# Side-chain swaps in an antibody Fv against a DUF4304 protein

The target is a DUF4304 domain-containing protein from Streptosporangiaceae.

Target sequence: MGDDDFGHLKRLVSELGSMGLHARLVRNQSGRPYVRVINPKATSLSEHVMCRSEDYYWWSWGEPMHTTQDPAGAATKVARVLAAVGE

Starting Fv, with heavy (HC) and light (LC) chains each numbered sequentially: VH: QVQLVQSGAEVKKPGSSVKVSCKASGGTFSNYIIGWVRQAPGQGLEWVGSVYPIDGTTNYARKFQGRVTITADKSSNIAYMELTSLRFEDTAVYYCARIYQTETGNVIEESEGSFEVWGQGTTVTVSS VL: QSALTQPPSASGSPGQSVTISCTGTYNDVRDYNLVSWYQQHAGKVPKLMIFETSKRPSGVPDRFSGSKSGNTASLTVSGLQAEDEADYYCSSSEGFSGYLVFGGGTKLTVL

Co-folded model of the target and the binder:
Amino acid sequence: MGDDDFGHLKRLVSELGSMGLHARLVRNQSGRPYVRVINPKATSLSEHVMCRSEDYYWWSWGEPMHTTQDPAGAATKVARVLAAVGE
Amino acid sequence: QVQLVQSGAEVKKPGSSVKVSCKASGGTFSNYIIGWVRQAPGQGLEWVGSVYPIDGTTNYARKFQGRVTITADKSSNIAYMELTSLRFEDTAVYYCARIYQTETGNVIEESEGSFEVWGQGTTVTVSS
Amino acid sequence: QSALTQPPSASGSPGQSVTISCTGTYNDVRDYNLVSWYQQHAGKVPKLMIFETSKRPSGVPDRFSGSKSGNTASLTVSGLQAEDEADYYCSSSEGFSGYLVFGGGTKLTVL
């Protein structure tokens, strides 16, 4: 049985945590799951990551980010964005 | 087990301000959303606002926008709610509460708006 | 502005089941609104009984159950006990803003 969107986001949260980022798997009041991630060393730098159709992680602004088959690679992209923007 | 301990009762005049504190004992705030909920005498629960101590992000109920400031001090595990331009209808018990989180493996999960750990409440009385 | 309507009171005898409703008053998107339920005994602080419409926090007995159909959430208390006499509040939010709304509360009396 294939992984669902929740399972893909759960694996991403685990990878982000191992990199020292503050990450939570959040179910909003509409029931949709997302990852809330914050760089604890630059707390103005945060992102929400979503998963659609089990195939891709998505940025909150609607751009596909990375394949769900590679959660570690997805976590690296998130970490790069939070570090690269943070000055 | 974590407890939320709030500052003592306040008696205030209309037009003044009050600042209520909420300190975590036996645990920490910094990784949890902290909400403020009030209850006027004989009335129901009313959400005032929330803060996420990690980044200081706040959300305020529309009726309090412009009169409320909610802050958190990560290092001391204290959250504050300040309400200004007090009116008689602001007389209430003010609760702080910590968002519910669960952990499965290395993953922490939360549901927005679900508060599990509550402070004992702070009675604010506005009278002339 | 969304409001959550609860009956002001409900009652039942020990051992019975009682259901308390929580209805949105505007054109809410029913399938997306998660609901929490809180119990408050007189003079005490609120206690979270149900989150995400139907899930129970650890330590809440399974005789408390939650469900949702259409624009109405329900809290059912089965096997009613004297200690269940309390006020019950539902809560939900408006969209993704993090705003929280409570229902007006239901006083449950155990006869």
């Amino acid at each position: 049985m294939g992984d669902d969107d929740f399972g893909h986001l759960k694996r991403l949260v685990s990878e982000l945590g191992s990199m020292g980022l503050h990450a939570r798997l959040v179910r909003n009041q509409s029931g949709r799951p997302y990852v809330r991630v914050i760089n604890p060393k630059a707390t103005s730098l945060s992102e929400h990551v979503m998963c659609r159709s089990e195939d891709y992680y998505w940025w909150s602004w609607g751009e596909p980010m990375h394949t769900t088959q590679d959660p570690a690679g997805a976590a690296t992209k998130v970490a790069r964005v939070l570090a690269a923007v943070g000055e | 087990q974590v407890q939320l301990v709030q500052s003592g009762a306040e008696v205030k005049k209309p037009g003044s301000s009050v600042k209520v504190s909420c300190k975590a004992s036996g645990g920490t705030f910094s990784n949890y959303i902290i909400g403020w909920v009030r209850q006027a005498p004989g009335q129901g629960l009313e959400w005032v606002g929330s803060v996420y101590p990690i980044d200081g992000t706040t959300n305020y109920a529309r009726k309090f926008q412009g009169r409320v400031t909610i802050t958190a001090d990560k290092s001391s595990n204290i959250a504050y709610m300040e309400l200004t331009s007090l009116r008689f209808e602001d007389t209430a018990v003010y609760y702080c509460a910590r968002i519910y989180q669960t952990e499965t493996g290395n993953v922490i999960e939360e549901s927005e708006g679900s508060f599990e750990v509550w402070g004992q409440g702070t009675t604010v009385t506005v009278s002339s | 502005q969304s409001a959550l309507t609860q009956p002001p009171s409900a009652s039942g005898s020990p051992g019975q089941s009682v259901t308390i409703s929580c209805t949105g008053t505007y054109n809410d998107v029913r399938d997306y609104n998660l609901v929490s339920w809180y119990q408050q005994h007189a003079g005490k602080v609120p206690k979270l009984m149900i989150f995400e419409t139907s899930k129970r926090p650890s330590g809440v007995p399974d005789r408390f159950s939650g469900s949702k159909s259409g624009n109405t959430a329900s809290l059912t208390v089965s096997g009613l006990q004297a200690e269940d006499e309390a006020d019950y509040y539902c809560s939900s939010s408006e969209g993704f803003s993090g705003y929280l709304v409570f229902g007006g509360g239901t006083k449950l009396t155990v006869l």

All structures here are predictions, and every effect on binding is judged from how the modelled interface scores, not from measurement.

Step 1. Swapping V to P at HC position 107, in CDR-H3, scores far below the starting design. The valine rests against target K10, V13, S14 and L25, where a helix meets a strand. With proline the complex cannot be modelled reliably, perhaps because the ring fits this patch poorly or bends the backbone just before it pairs with the target strand.

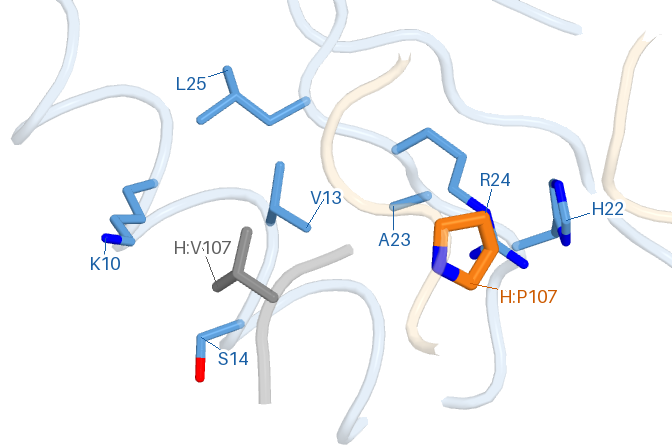
V to P at HC 107, overlaid on the earlier pose, with the old side chain gray, the new one orange, and target residues including K10, V13 and L25 blue. Only one of the repeated predictions is pictured each time, with dashes for its possible hydrogen bonds; some don't hold up in repeat predictions, and the text doesn't count them.

Step 2. N to D at HC position 31, in CDR-H1, scores above the start. The asparagine lies against target H22, whereas the aspartate forms a salt bridge with target R24. The side chains are nearly the same size, so the added charge is the likely benefit. This becomes the working design.

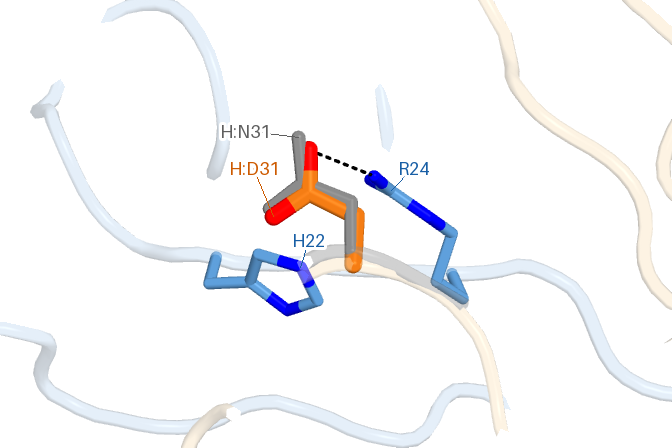
N to D at HC 31, beside target H22 and R24.

Step 3. T to D at HC position 104 comes with Y to N at LC position 32, and the pair scores above the working design. In CDR-H3, D104 keeps the threonine's packing against target K10 and adds a salt bridge to it. In CDR-L1, both old and new residues only graze the target loop around Q29. The charge pair is the more obvious explanation, but this step cannot divide the credit. Both swaps are kept.

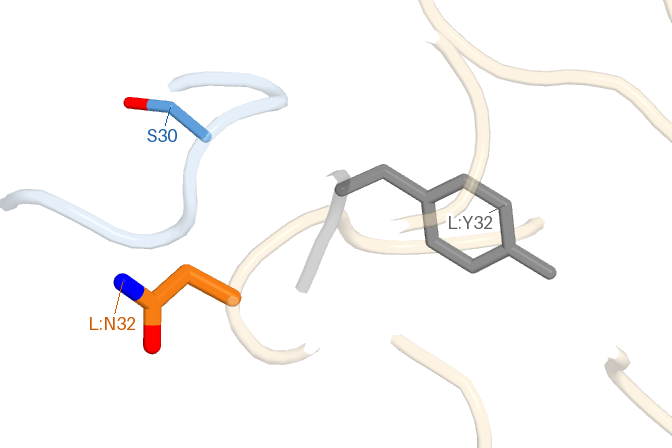
Y to N at LC 32 near target S30, with the old binder overlaid on the new pose.

Step 4. Changing D to N at HC position 31 and N to Y at LC position 32 scores far below the working design. HC 31 trades its salt bridge with target R24 for the old contact with H22, and the LC tyrosine leans on target S30. Losing the bridge probably hurts, consistent with step 2, though the tyrosine may also contribute. HC D31 and LC N32 stay.

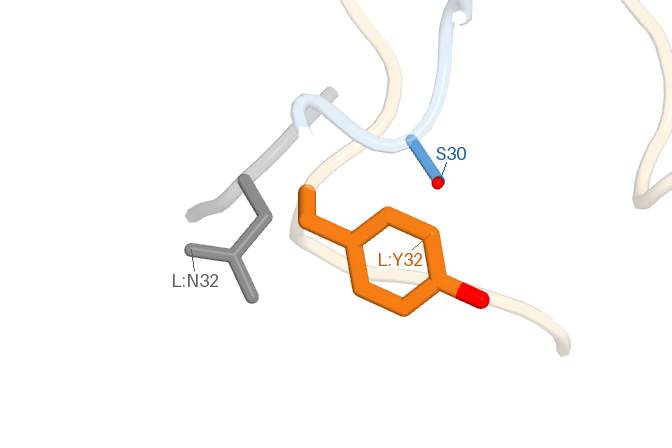
N to Y at LC 32, beside target S30.

Step 5. This step combines Y to N at HC position 52, E to R at HC position 112 and L to K at LC position 34. It scores far below the working design and yields no dependable model. Beforehand, HC Y52 in CDR-H2 contacts target H22, R36 and I38, while HC E112 and LC L34 make backbone hydrogen bonds with target R27 and Q29, respectively. New positive charges near R27 may be repelled, and losing the aromatic ring could matter too.

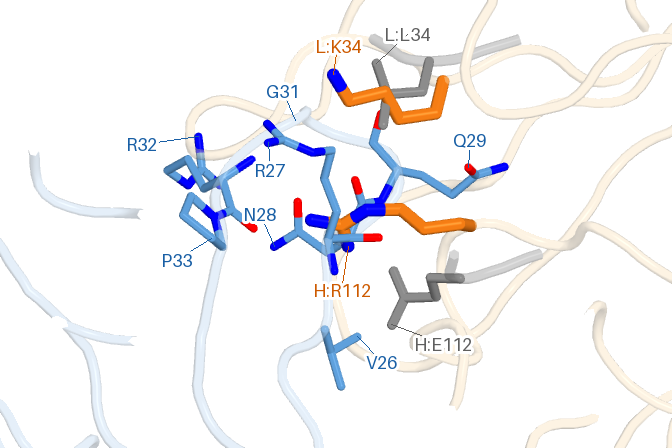
E to R at HC 112 and L to K at LC 34, overlaid on the earlier pose by target R27, N28 and Q29.

Step 6. With Y to F at HC position 52, the variant scores about level with the working design. The hydrogen bonds to target H22 and R36 go, but the ring still covers R36 and I38, and HC I54 gains contact with target T43. The hydroxyl therefore seems dispensable, although the working design keeps its tyrosine.

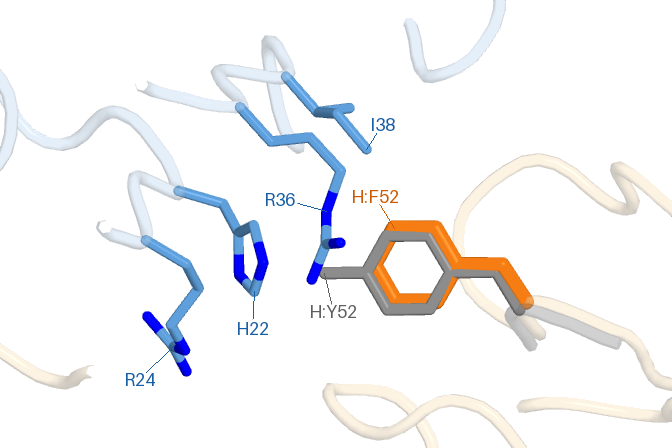
Y to F at HC 52, among target H22, R36 and I38.

Step 7. Together, I to V at HC position 54 and V to A at HC position 107 score far below the working design. I54, in CDR-H2, normally touches target H22 and makes a backbone hydrogen bond with T43, while V107 covers the patch around target V13 and L25. The variant has no convincing placement. Both swaps remove hydrophobic bulk, suggesting that at least one site needs filling.

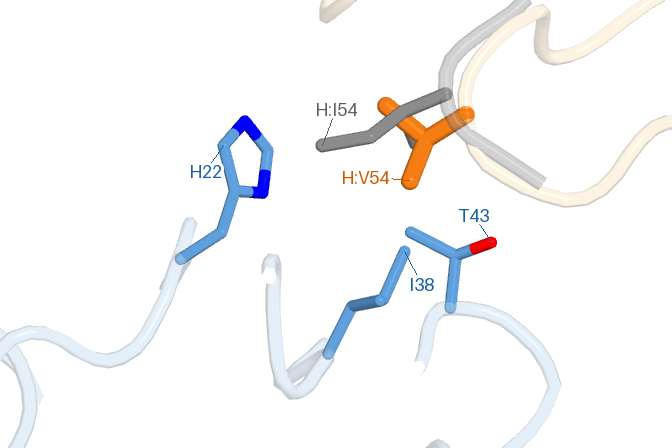
I to V at HC 54, overlaid on the earlier pose near target H22, I38 and T43.

Step 8. The HC takes D to F at position 55, E to M at position 110 and E to S at position 112, and scores far below the working design. D55 had rested on target I38 and T43. The glutamates had paired with the target strand through their backbones, with E110 also forming a salt bridge to target R36. The new arrangement is uncertain, but stripping acids from an interface with this basic surface is a plausible cause.

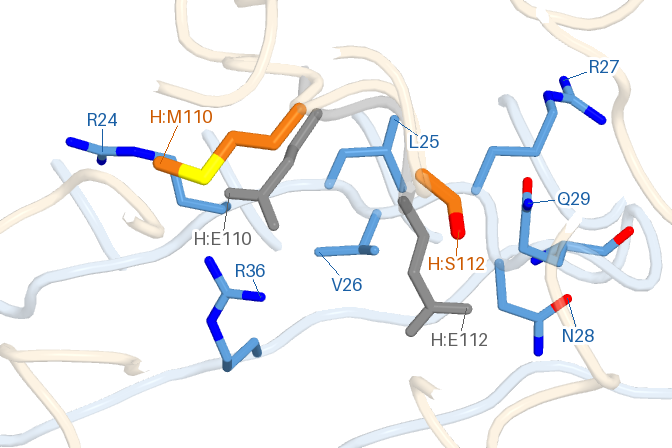
E to M at HC 110 and E to S at HC 112, overlaid on the earlier pose by target V26, R27 and R36.

Step 9. G to I at HC position 113, S to Y at LC position 92 and S to K at LC position 93 jointly score far below the working design. The glycine brushes target Q29, LC S93 in CDR-L3 sits against it, and LC S92 makes no lasting target contact. No reliable complex emerges. All three replacements are larger and may crowd Q29 or the neighboring antibody loops.

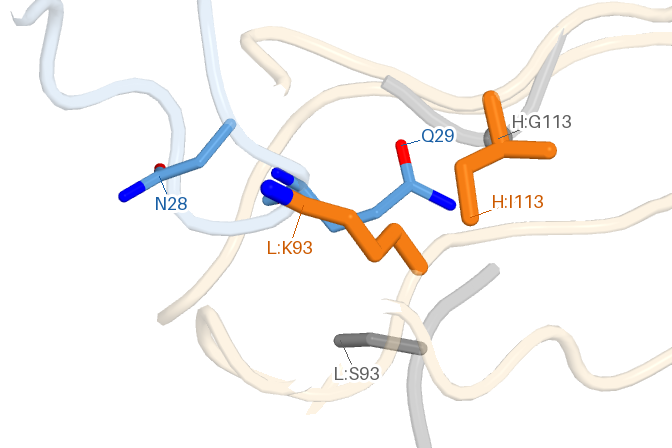
G to I at HC 113 and S to K at LC 93, overlaid on the earlier pose by target N28 and Q29.

Step 10. The swaps are D to E at HC position 31, I to D at HC position 54 and S to L at LC position 92. The result scores far below the working design, and its contacts cannot be trusted. Glutamate keeps the charge but may misalign the bridge to target R24, while aspartate puts a charge where isoleucine met target H22. Bulk at LC 92 is again a possible culprit.

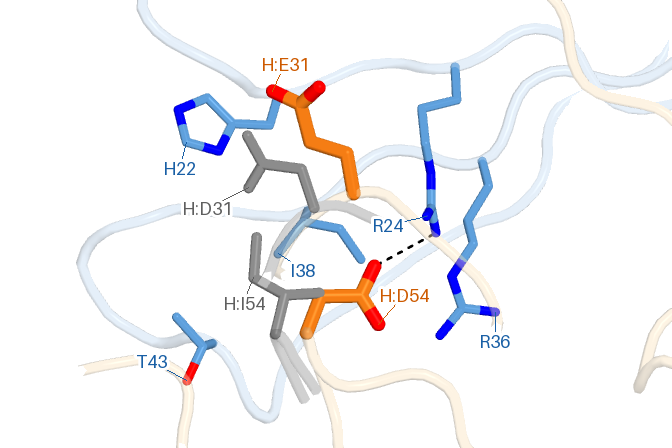
D to E at HC 31 and I to D at HC 54, with target H22, R24, I38 and T43.

Step 11. I to V at HC position 33, T to K at HC position 102 and S to G at LC position 97 jointly score above the working design. HC I33 had only skimmed target R36, and none of the new residues touches the target consistently. HC I54 picks up packing against target T43, which hints at an indirect adjustment, but the contacts do not really explain the gain. All three swaps carry forward.

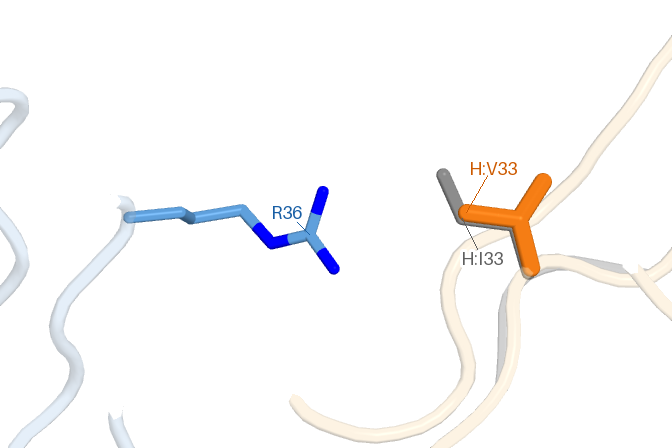
I to V at HC 33, near target R36.

Step 12. F to Y at LC position 96, in CDR-L3, scores about the same as the working design and is not kept. Neither ring holds a steady target contact. Elsewhere, HC D55 gains contact with target I38, HC I54 loses its packing on I38 and T43, and HC E109 loses its salt bridge to target K10. Those particular contacts may therefore have some latitude.

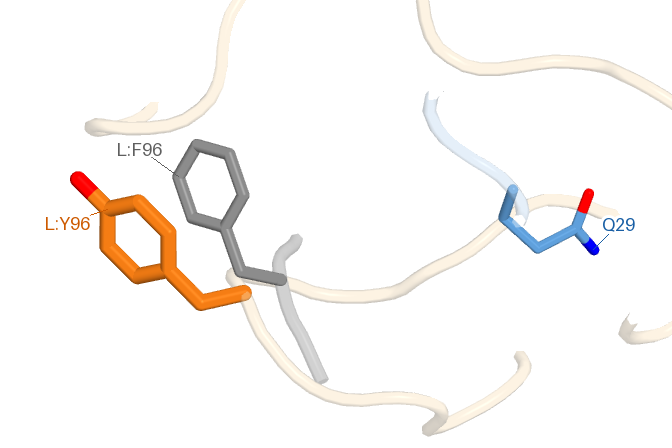
F to Y at LC 96, with target Q29.

Step 13. Pairing V to E at HC position 107 with E to F at HC position 109 scores far below the working design. E107 touches only target K10, giving up V13, S14 and L25. F109 lies against target F6, K10 and L25 but cannot form the salt bridge. HC D104 also loses its packing on K10, and HC N106 its hydrogen bond to target S14. A charge in the valine's hydrophobic seat is a likely problem, though neither swap is tested alone.

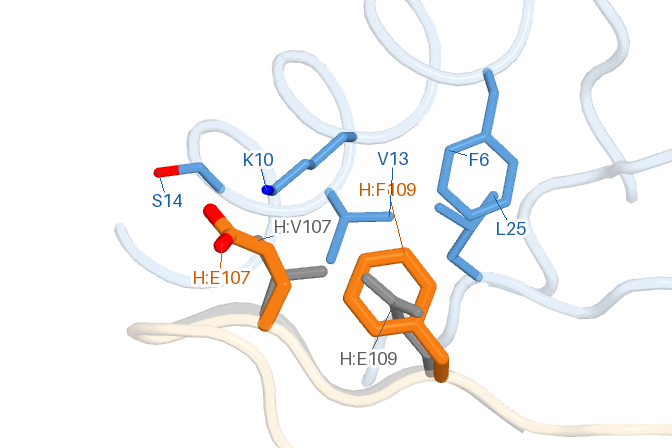
V to E at HC 107 and E to F at HC 109, with target F6, K10, V13, S14 and L25.

Step 14. A variant with E to D at HC position 109 and L to I at LC position 34 scores far below the working design. The glutamate had reached target F6, K10 and L25, and the leucine had rested on target G31 while its backbone bonded to Q29. Conservative as they look, the swaps leave no credible docking. Aspartate may be too short, or isoleucine's branch near the backbone may disturb CDR-L1.

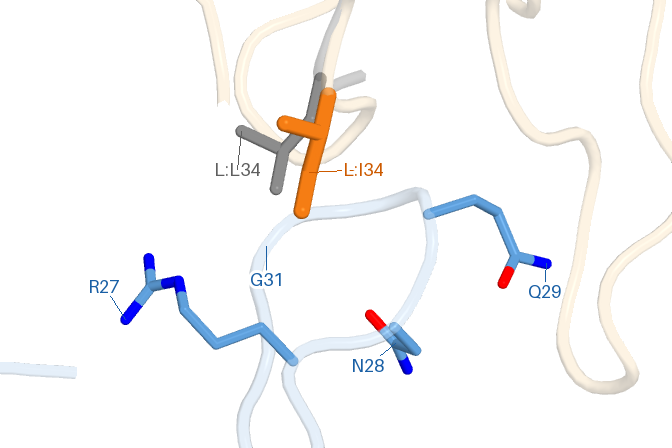
L to I at LC 34, overlaid on the earlier pose near target R27, Q29 and G31.

Step 15. Y to Q at HC position 52, E to T at HC position 112 and L to V at LC position 34 score far below the working design as a set. With no trustworthy model, only the old contacts offer clues. The ring over target R36 and I38 is removed, as is the glutamate that hydrogen-bonds to target Y34 and the Q29 backbone. Beta-branched threonine and valine might also strain the backbone pairing with target R27 and Q29.

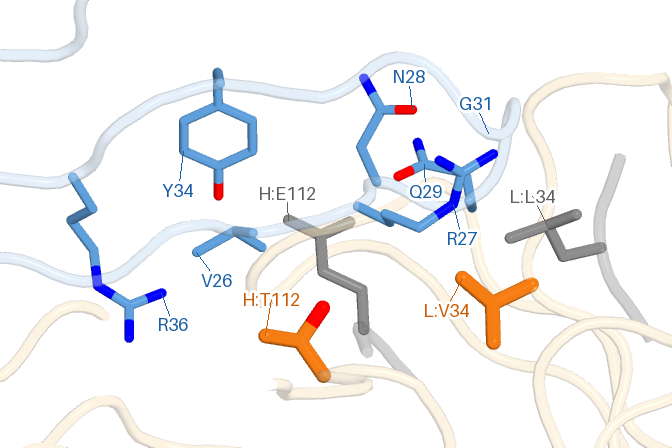
E to T at HC 112 and L to V at LC 34, overlaid on the earlier pose by target R27, Q29 and Y34.

Step 16. Combining E to L at HC position 109, E to A at HC position 110 and N to L at LC position 33 scores far below the working design. The glutamates had formed salt bridges with target K10 and R36, while the asparagine only grazed target Q29 and S30. The variant's placement is unresolved, but lost charge complementarity is a reasonable reading, as in step 8.

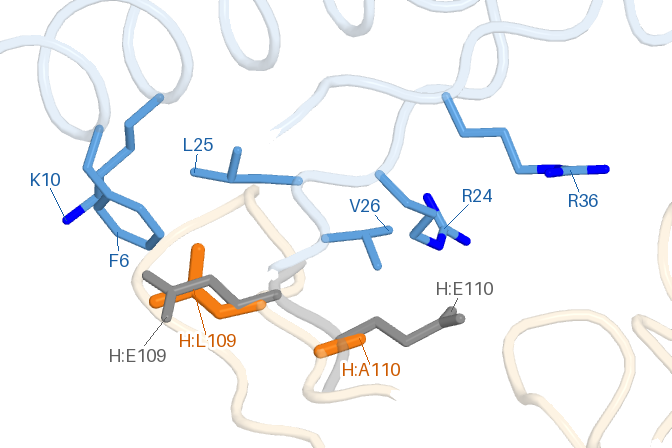
E to L at HC 109 and E to A at HC 110, overlaid on the earlier pose with target K10, L25 and R36.

The best design is the one from step 11, carrying HC D31, V33, K102 and D104 with LC N32 and G97. It scores far above the start, and its interface is predicted with moderate confidence.

Final sequence: VH: QVQLVQSGAEVKKPGSSVKVSCKASGGTFSDYVIGWVRQAPGQGLEWVGSVYPIDGTTNYARKFQGRVTITADKSSNIAYMELTSLRFEDTAVYYCARIYQKEDGNVIEESEGSFEVWGQGTTVTVSS VL: QSALTQPPSASGSPGQSVTISCTGTYNDVRDNNLVSWYQQHAGKVPKLMIFETSKRPSGVPDRFSGSKSGNTASLTVSGLQAEDEADYYCSSSEGFGGYLVFGGGTKLTVL

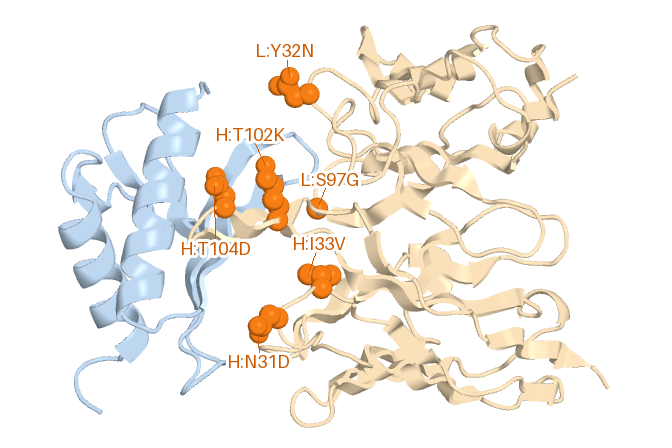
The final complex, with the target pale blue, the binder pale orange, and side chains that differ from the start as orange spheres.

Against this target, the predictions favor a CDR-H3 that pairs its backbone, through HC I108, E110 and E112, with the target strand at L25 and R27. They also favor acids facing the target's basic residues: HC D31 at R24, HC D104 and E109 at K10, and HC E110 at R36. Only D31 shows its benefit in a lone swap, and the bridge from LC E52 to target R27 goes untested.

For packing, the models prefer valine at HC 107 against target V13 and L25, isoleucine at HC 54, and leucine at LC 34, with either tyrosine or phenylalanine at HC 52. They disfavor proline at HC 107. On the less direct evidence of combined swaps, they also argue against shrinking or charging these hydrophobic residues, beta-branching at LC 34, shortening or replacing the CDR-H3 glutamates at the interface, and adding bulk or positive charge around target R27 to Q29.